The target is Death on curing protein, with the sequence: MAYRVVWSPKAVEDVEAIAAYIARDSPSYAAAVVQRVIEITSKLSEEAKHGRLIPEIEESTIIEQFAYSYRLIYRIESDIVTVAALIHGKRLLYLTD

The starting nanobody, numbered sequentially along its chain, is: QVQLVETGGGLVQPGGSLRLSCTASGFTSGIYLDNWVRQAPGKGLEWLSSIYNMIDFATYADSVKGRFTISRDNAKNTLYLQMNSLQPDDTAVYFCARIDLYDVGNPTTYWGQGTQVTVSS

Here is the predicted structure of the unmutated complex.
Amino acid sequence: MAYRVVWSPKAVEDVEAIAAYIARDSPSYAAAVVQRVIEITSKLSEEAKHGRLIPEIEESTIIEQFAYSYRLIYRIESDIVTVAALIHGKRLLYLTD
Amino acid sequence: QVQLVETGGGLVQPGGSLRLSCTASGFTSGIYLDNWVRQAPGKGLEWLSSIYNMIDFATYADSVKGRFTISRDNAKNTLYLQMNSLQPDDTAVYFCARIDLYDVGNPTTYWGQGTQVTVSS
């Protein structure tokens, strides 16, 4: 069983902002983070349930995996996985949808 | 309607330099992998270089490493290929291609029309 994996607009903005922030001091680490995020998302069609539940809320459809120190947040609904956010590991998740 | 338009091709002498441009229009915000690809007369497509729209991380084919540089200007929605030390076997039609990674398992590739580069004395 494979999921269809898509990006939310917020997650795209998060990756862009985090990449720009890191690249100010370390272009190589920014690239590593982005590459790891893409690697994780490329595997979510088969491995979405291998992540862990978010500690902030009791919600079985919202899962995380780590890309270095960043939390890649996604939602599983039916046969679709939506990449929802990327945040620093010390930040609380804020989802508007 | 999304569109990619290459410009900057032409005739150049061996050892010369040329900069190609690819202007993107109609695309929404997203994660894109932008590419330069060429097709020499009578040959198949040869991938040259890639860069993400979000980060300055570029990869190159061994055949052009050290001579070609991919870059982008997001404010102008433009992808560039700086080509140095050109030789006759660099003669080809050069295409830009944008891979839309929105649907991770089924990405869509968009192509420009191509621009001719001819390296000849």

All structures here are predicted, and every effect on binding is computed from them rather than measured.

## Position 55 in CDR2

What happens if the binder loses a single methylene group, with I55V? The candidate ranks higher than the start and becomes the current lead. I55 rests against the target's helical residues A19, A30, A31 and V34, and valine keeps all of these except A19. The shorter branched side chain may simply sit more comfortably on this surface.

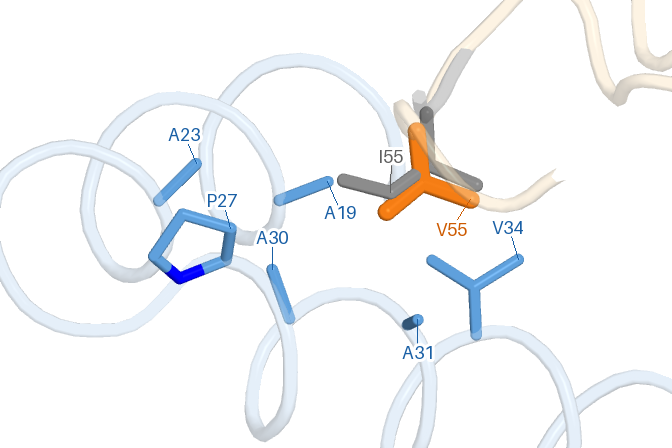
I55V beside target A19, A30, A31 and V34, with the old side chain in gray, the new one in orange and target residues in blue. Here and below, any dashes link polar atoms that lie close in one sampled model; the text goes by what most predictions agree on, which may be fewer bonds.

## Positions 55 and 104

How do longer hydrophobic side chains fare, in V55M + V104L? This pair ranks far lower than the current lead, and the binder can no longer be placed reliably. In the lead, V55 meets target A30, A31 and V34, while V104 nestles against target V5, T41 and S42 and forms a backbone hydrogen bond with V5. Either site could be short of room, but the two swaps cannot be judged separately.

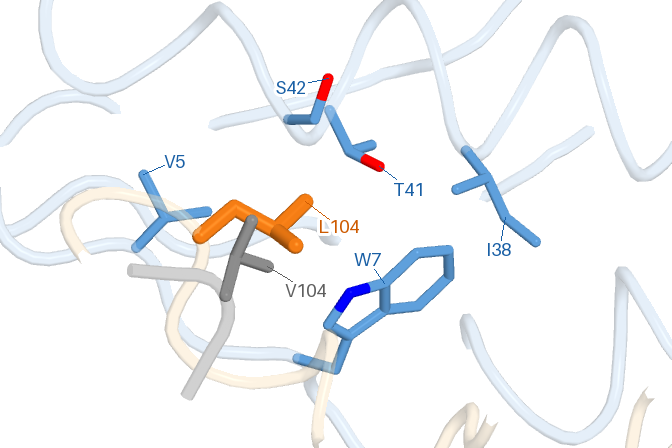
V104L among target V5, W7, I38, T41 and S42.

## Positions 57 and 102

What about changing two of the binder's aromatic residues, with F57W + Y102D? The result ranks far lower, with no dependable model of the complex. F57 normally lies on target A31 and Q35, and Y102 covers target V6 and W7 while pairing its backbone with that of W7. A bulkier ring at 57 or a charge beside a hydrophobic patch at 102 could each be responsible.

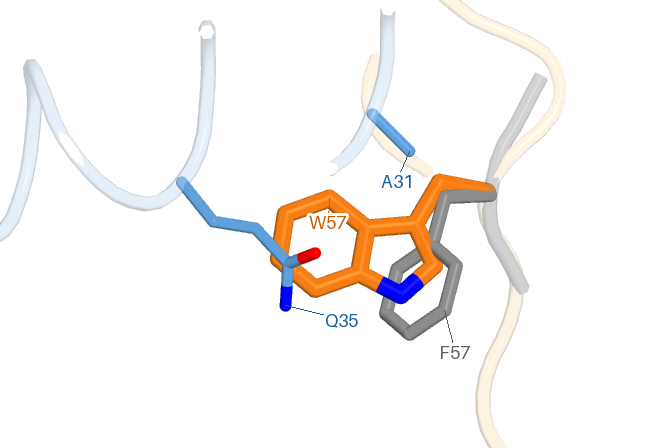
F57W near target A31 and Q35, with the variant laid onto the earlier design's pose.

## A ring at 31

Does an aromatic ring suit CDR1, as in I31Y? It ranks far lower. The binder's I31 touches target W7 and V12, whereas the tyrosine version finds no convincing position on the target. A nearby tryptophan can make stacking look attractive, but a rigid ring needs space that is probably lacking here.

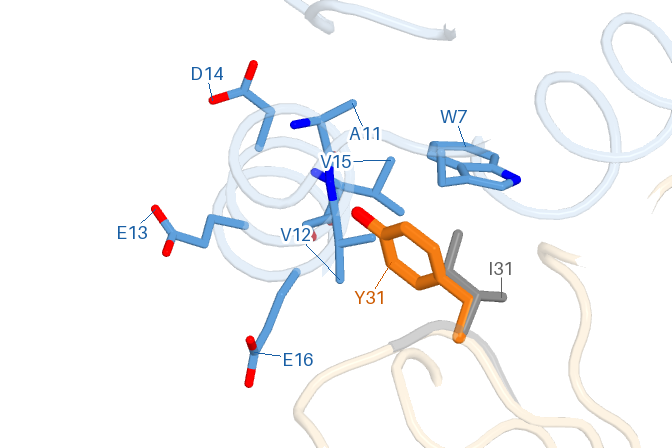
I31Y near target W7, V12, V15 and E16, with the variant superimposed on the earlier design's pose.

## The charge at 103

What follows when D103K reverses a charge in CDR3? The candidate falls far below the current lead. D103 forms a salt bridge with target R4, and with lysine the binding mode becomes uncertain. The likely reason is electrostatic, since an attraction is replaced by two positive charges side by side.

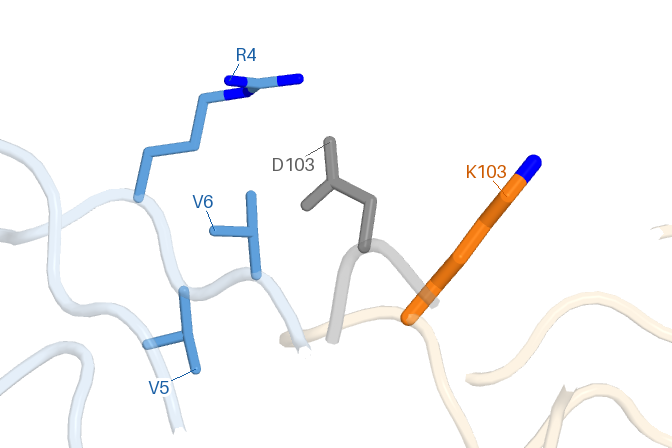
D103K beside target R4, V5 and V6.

## An amide at 57

How does a small polar side chain compare with a ring, in F57N? It ranks higher, and the current lead now carries I55V + F57N. Phenylalanine contacts target A31 and Q35, while asparagine contacts only Q35. Its amide is plausibly a good neighbour for the glutamine, and in this setting the ring is dispensable.

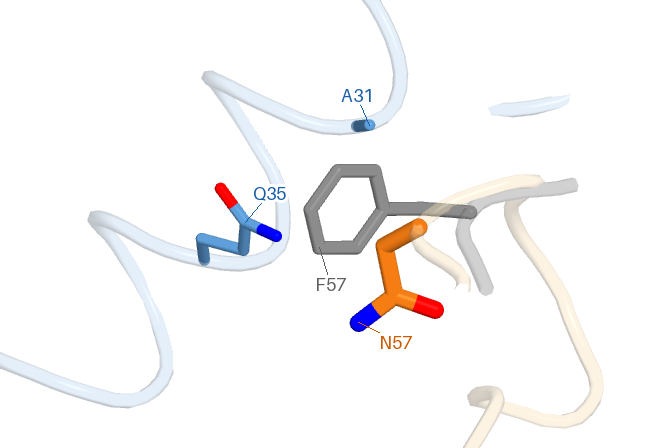
F57N next to target A31 and Q35.

## A hydroxyl at 104

Does it matter if V104T keeps the shape but exchanges a methyl for a hydroxyl? It matters greatly: the candidate ranks far lower and yields no trustworthy complex. Threonine could in principle keep valine's backbone hydrogen bond to target V5. That points to the side chain, whose place against target V5, T41 and S42 seems to call for a nonpolar group, even though two of those neighbours carry hydroxyls themselves.

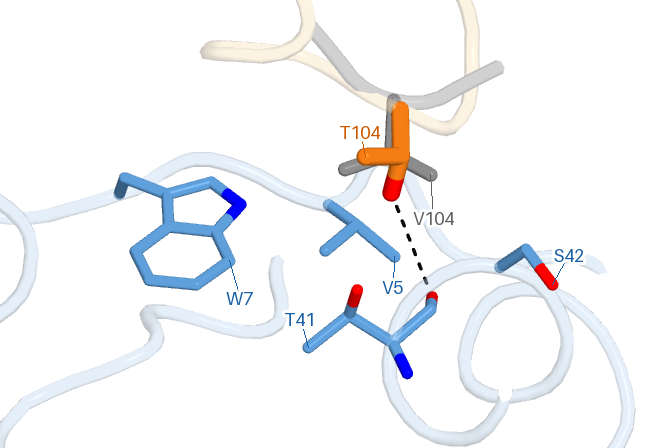
V104T with target V5, W7, T41 and S42.

## An isomer at 31

And if I31L merely moves a branch along the side chain? Leucine ranks lower, so isoleucine stays. In the current lead I31 leans on target W7, and leucine keeps that contact while also reaching target I38. The contacts alone do not explain the drop, though together with the tyrosine result it suggests a preference for isoleucine's particular shape.

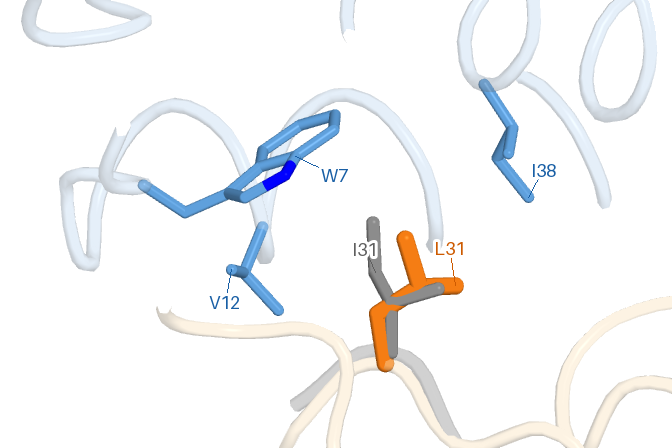
I31L among target W7, V12 and I38.

## A methyl at 30

What does G30A do at the edge of the interface? It ranks far lower, leaving the binder's placement in doubt. G30 only grazes target V12 and E16, so there is little direct contact to lose. Glycine permits backbone angles and close approaches that alanine does not, and CDR1 may depend on one of these.

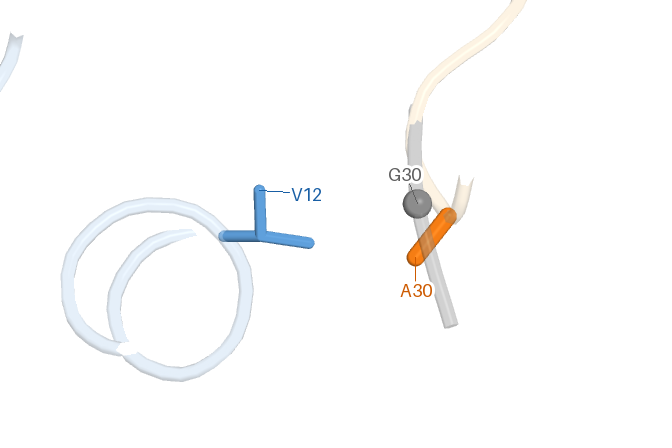
G30A near target V12.

## A smaller residue at 104

Suppose position 104 stays nonpolar but shrinks: how does V104A do? This candidate ranks far lower, and no reliable arrangement emerges. Alanine lacks the branches that valine presses against target V5, T41 and S42. Being nonpolar is apparently not enough unless the side chain also fills the space.

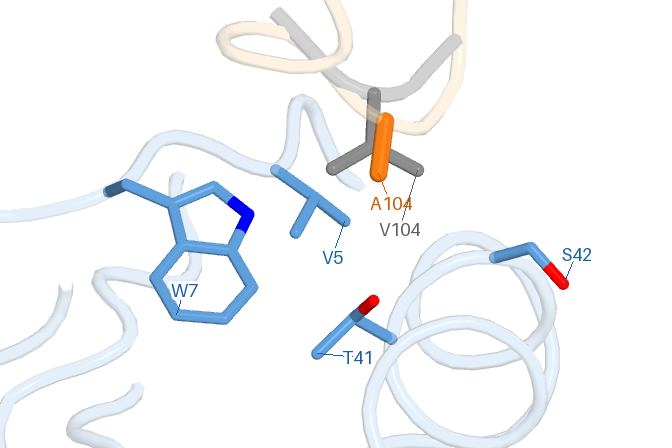
V104A facing target V5, W7, T41 and S42.

## An amide at 104

How does a side chain that can both donate and accept hydrogen bonds perform, with V104N? It too ranks far lower, without a credible complex. Asparagine might in theory pair with target T41 or S42, but burying an amide is costly unless its partners line up well. As with threonine and alanine, losing valine's hydrophobic fit against target V5 is a reasonable explanation.

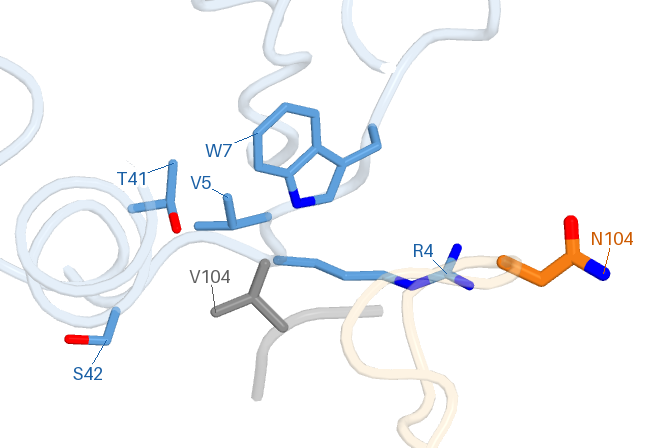
V104N near target V5, W7, T41 and S42, with the variant laid onto the earlier design's pose.

## Branching at 54

What changes when M54I puts a branched side chain in place of a flexible one? The ranking is about the same, and the current lead keeps methionine. Both residues lie against target V15 and E16, and isoleucine also meets target V34 with no clear benefit. This helical patch seems to accept more than one hydrophobic shape.

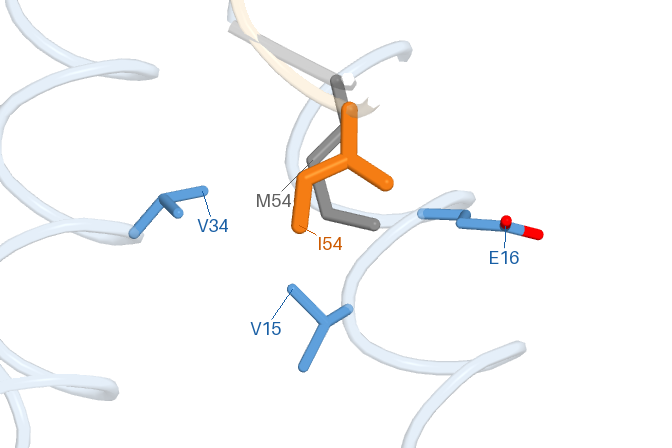
M54I against target V15, E16 and V34.

## Positions 29 and 102

How does the binder respond to two new charges, S29D + Y102R? The pair ranks far lower, and its position on the target is unresolved. S29 just brushes target V12 and E16, so an aspartate there might be repelled by E16. Arginine at 102 replaces the ring lying over target V6 and W7. Either swap could do the damage, and neither is tested alone.

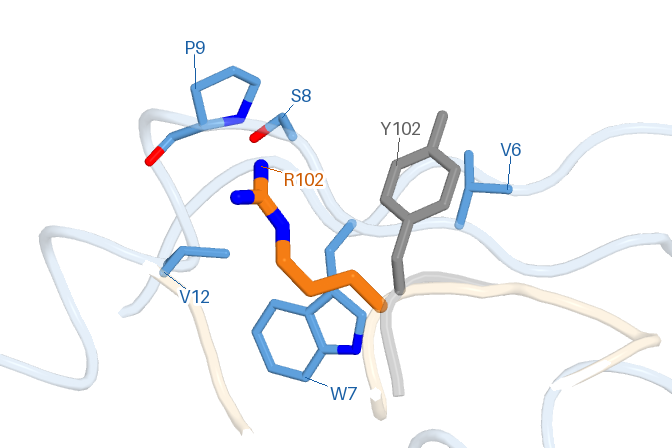
Y102R near target V6, W7, S8 and P9, with the variant superimposed on the earlier design's pose.

## A ring at 101

What is the effect of another aromatic residue in CDR3, through L101Y? The candidate ranks higher, and L101Y joins I55V + F57N in the current lead. Leucine and tyrosine each make only glancing contact with target W7, so the contacts do not account for the gain. An influence on the shape of the loop is one possibility.

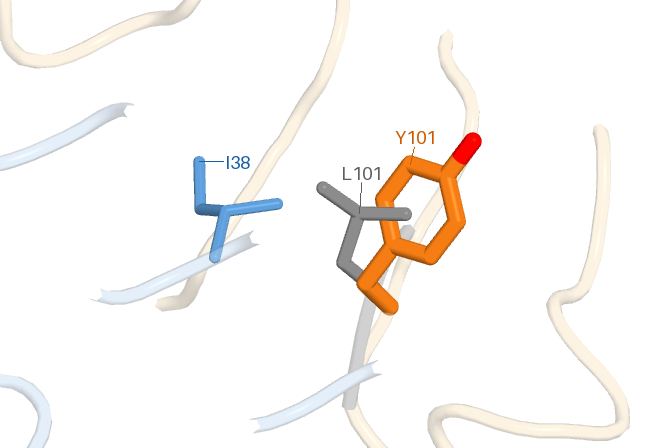
L101Y near target I38.

## A larger ring at 102

What if the neighbouring tyrosine grows, with Y102W? Tryptophan ranks far lower. In the current lead Y102 sits on target V6 and shares a backbone hydrogen bond with target W7. Tryptophan keeps both, and adds packing against W7 and a further hydrogen bond to its backbone. Nothing in these contacts explains the fall, a reminder that a busier interface need not be predicted to bind better.

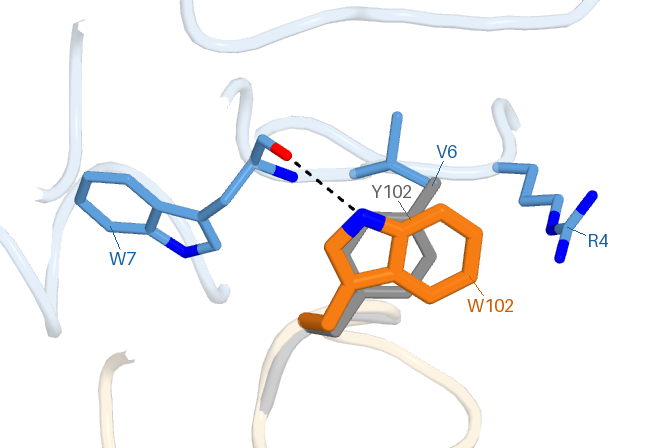
Y102W beside target R4, V6 and W7.

## Positions 57 and 105

What comes of restoring phenylalanine while giving a CDR3 glycine a side chain, in N57F + G105I? The combination ranks higher and becomes the current lead. N57, which by now touches target A31 and hydrogen-bonds to Q35, gives way to a ring lying on target P27, S28 and A31. Where G105 has no steady contact, isoleucine reaches target V5, S42 and S45.

The rest of the interface shifts too. Binder I31 gains target V15, binder Y52 moves from target I38 to V34 and Q35, binder V55 loses target V34, and binder D103 stops packing against target R4. Since asparagine outranks phenylalanine at 57 earlier in the series, it is tempting to credit I105. But the ring now sits in a different place, so the gain can only be assigned to the pair.

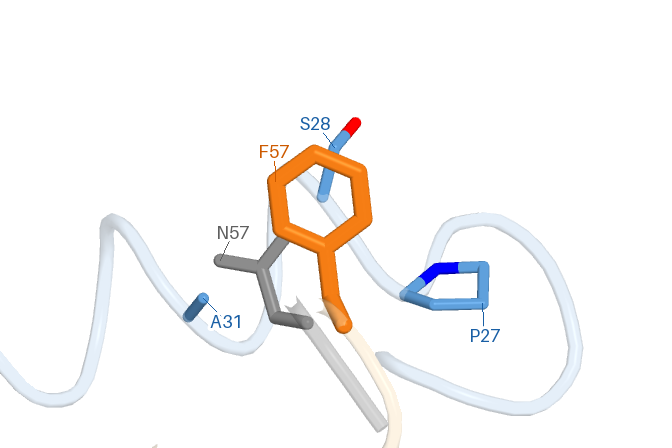
N57F near target P27, S28 and A31, with the old binder laid onto the new pose.

## What the target asks of a binder

This last candidate is the best of the series. It differs from the start by I55V + L101Y + G105I, ranks far higher than it, and has a confidently predicted interface.

Its sequence is: QVQLVETGGGLVQPGGSLRLSCTASGFTSGIYLDNWVRQAPGKGLEWLSSIYNMVDFATYADSVKGRFTISRDNAKNTLYLQMNSLQPDDTAVYFCARIDYYDVINPTTYWGQGTQVTVSS

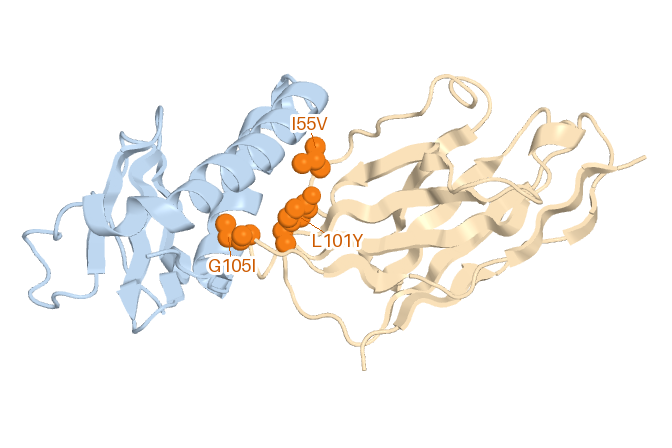
The whole final complex, with the target in pale blue, the binder in pale orange and the side chains that differ from the start as orange spheres.

The predictions favor a CDR3 that runs along the target's strand, with binder Y102 and V104 bonded backbone to backbone with target W7 and V5. They favor aspartate at 103 for its salt bridge with target R4, and tyrosine over tryptophan at 102. At 104 they favor valine, which in the best design fits among target V5, W7, I38, T41 and S42. On either side of this stretch, binder Y101 now meets target I38 and makes a backbone hydrogen bond to W7, and binder I105 extends the interface to target S45.

On the helices, the predictions favor moderately sized hydrophobic side chains: isoleucine at 31, which also reaches target W7, methionine or isoleucine at 54, and valine at 55. Binder Y52 adds contact but is never varied. Position 57 depends on context, with asparagine preferred in one setting and phenylalanine doing well in combination with I105.

The predictions argue against a positive charge at 103, a smaller or polar residue at 104, tyrosine or leucine at 31, and even a methyl added to G30. Charges at 29 and 102, methionine at 55, tryptophan at 57 and leucine at 104 also deserve caution, although each appears only as part of a pair.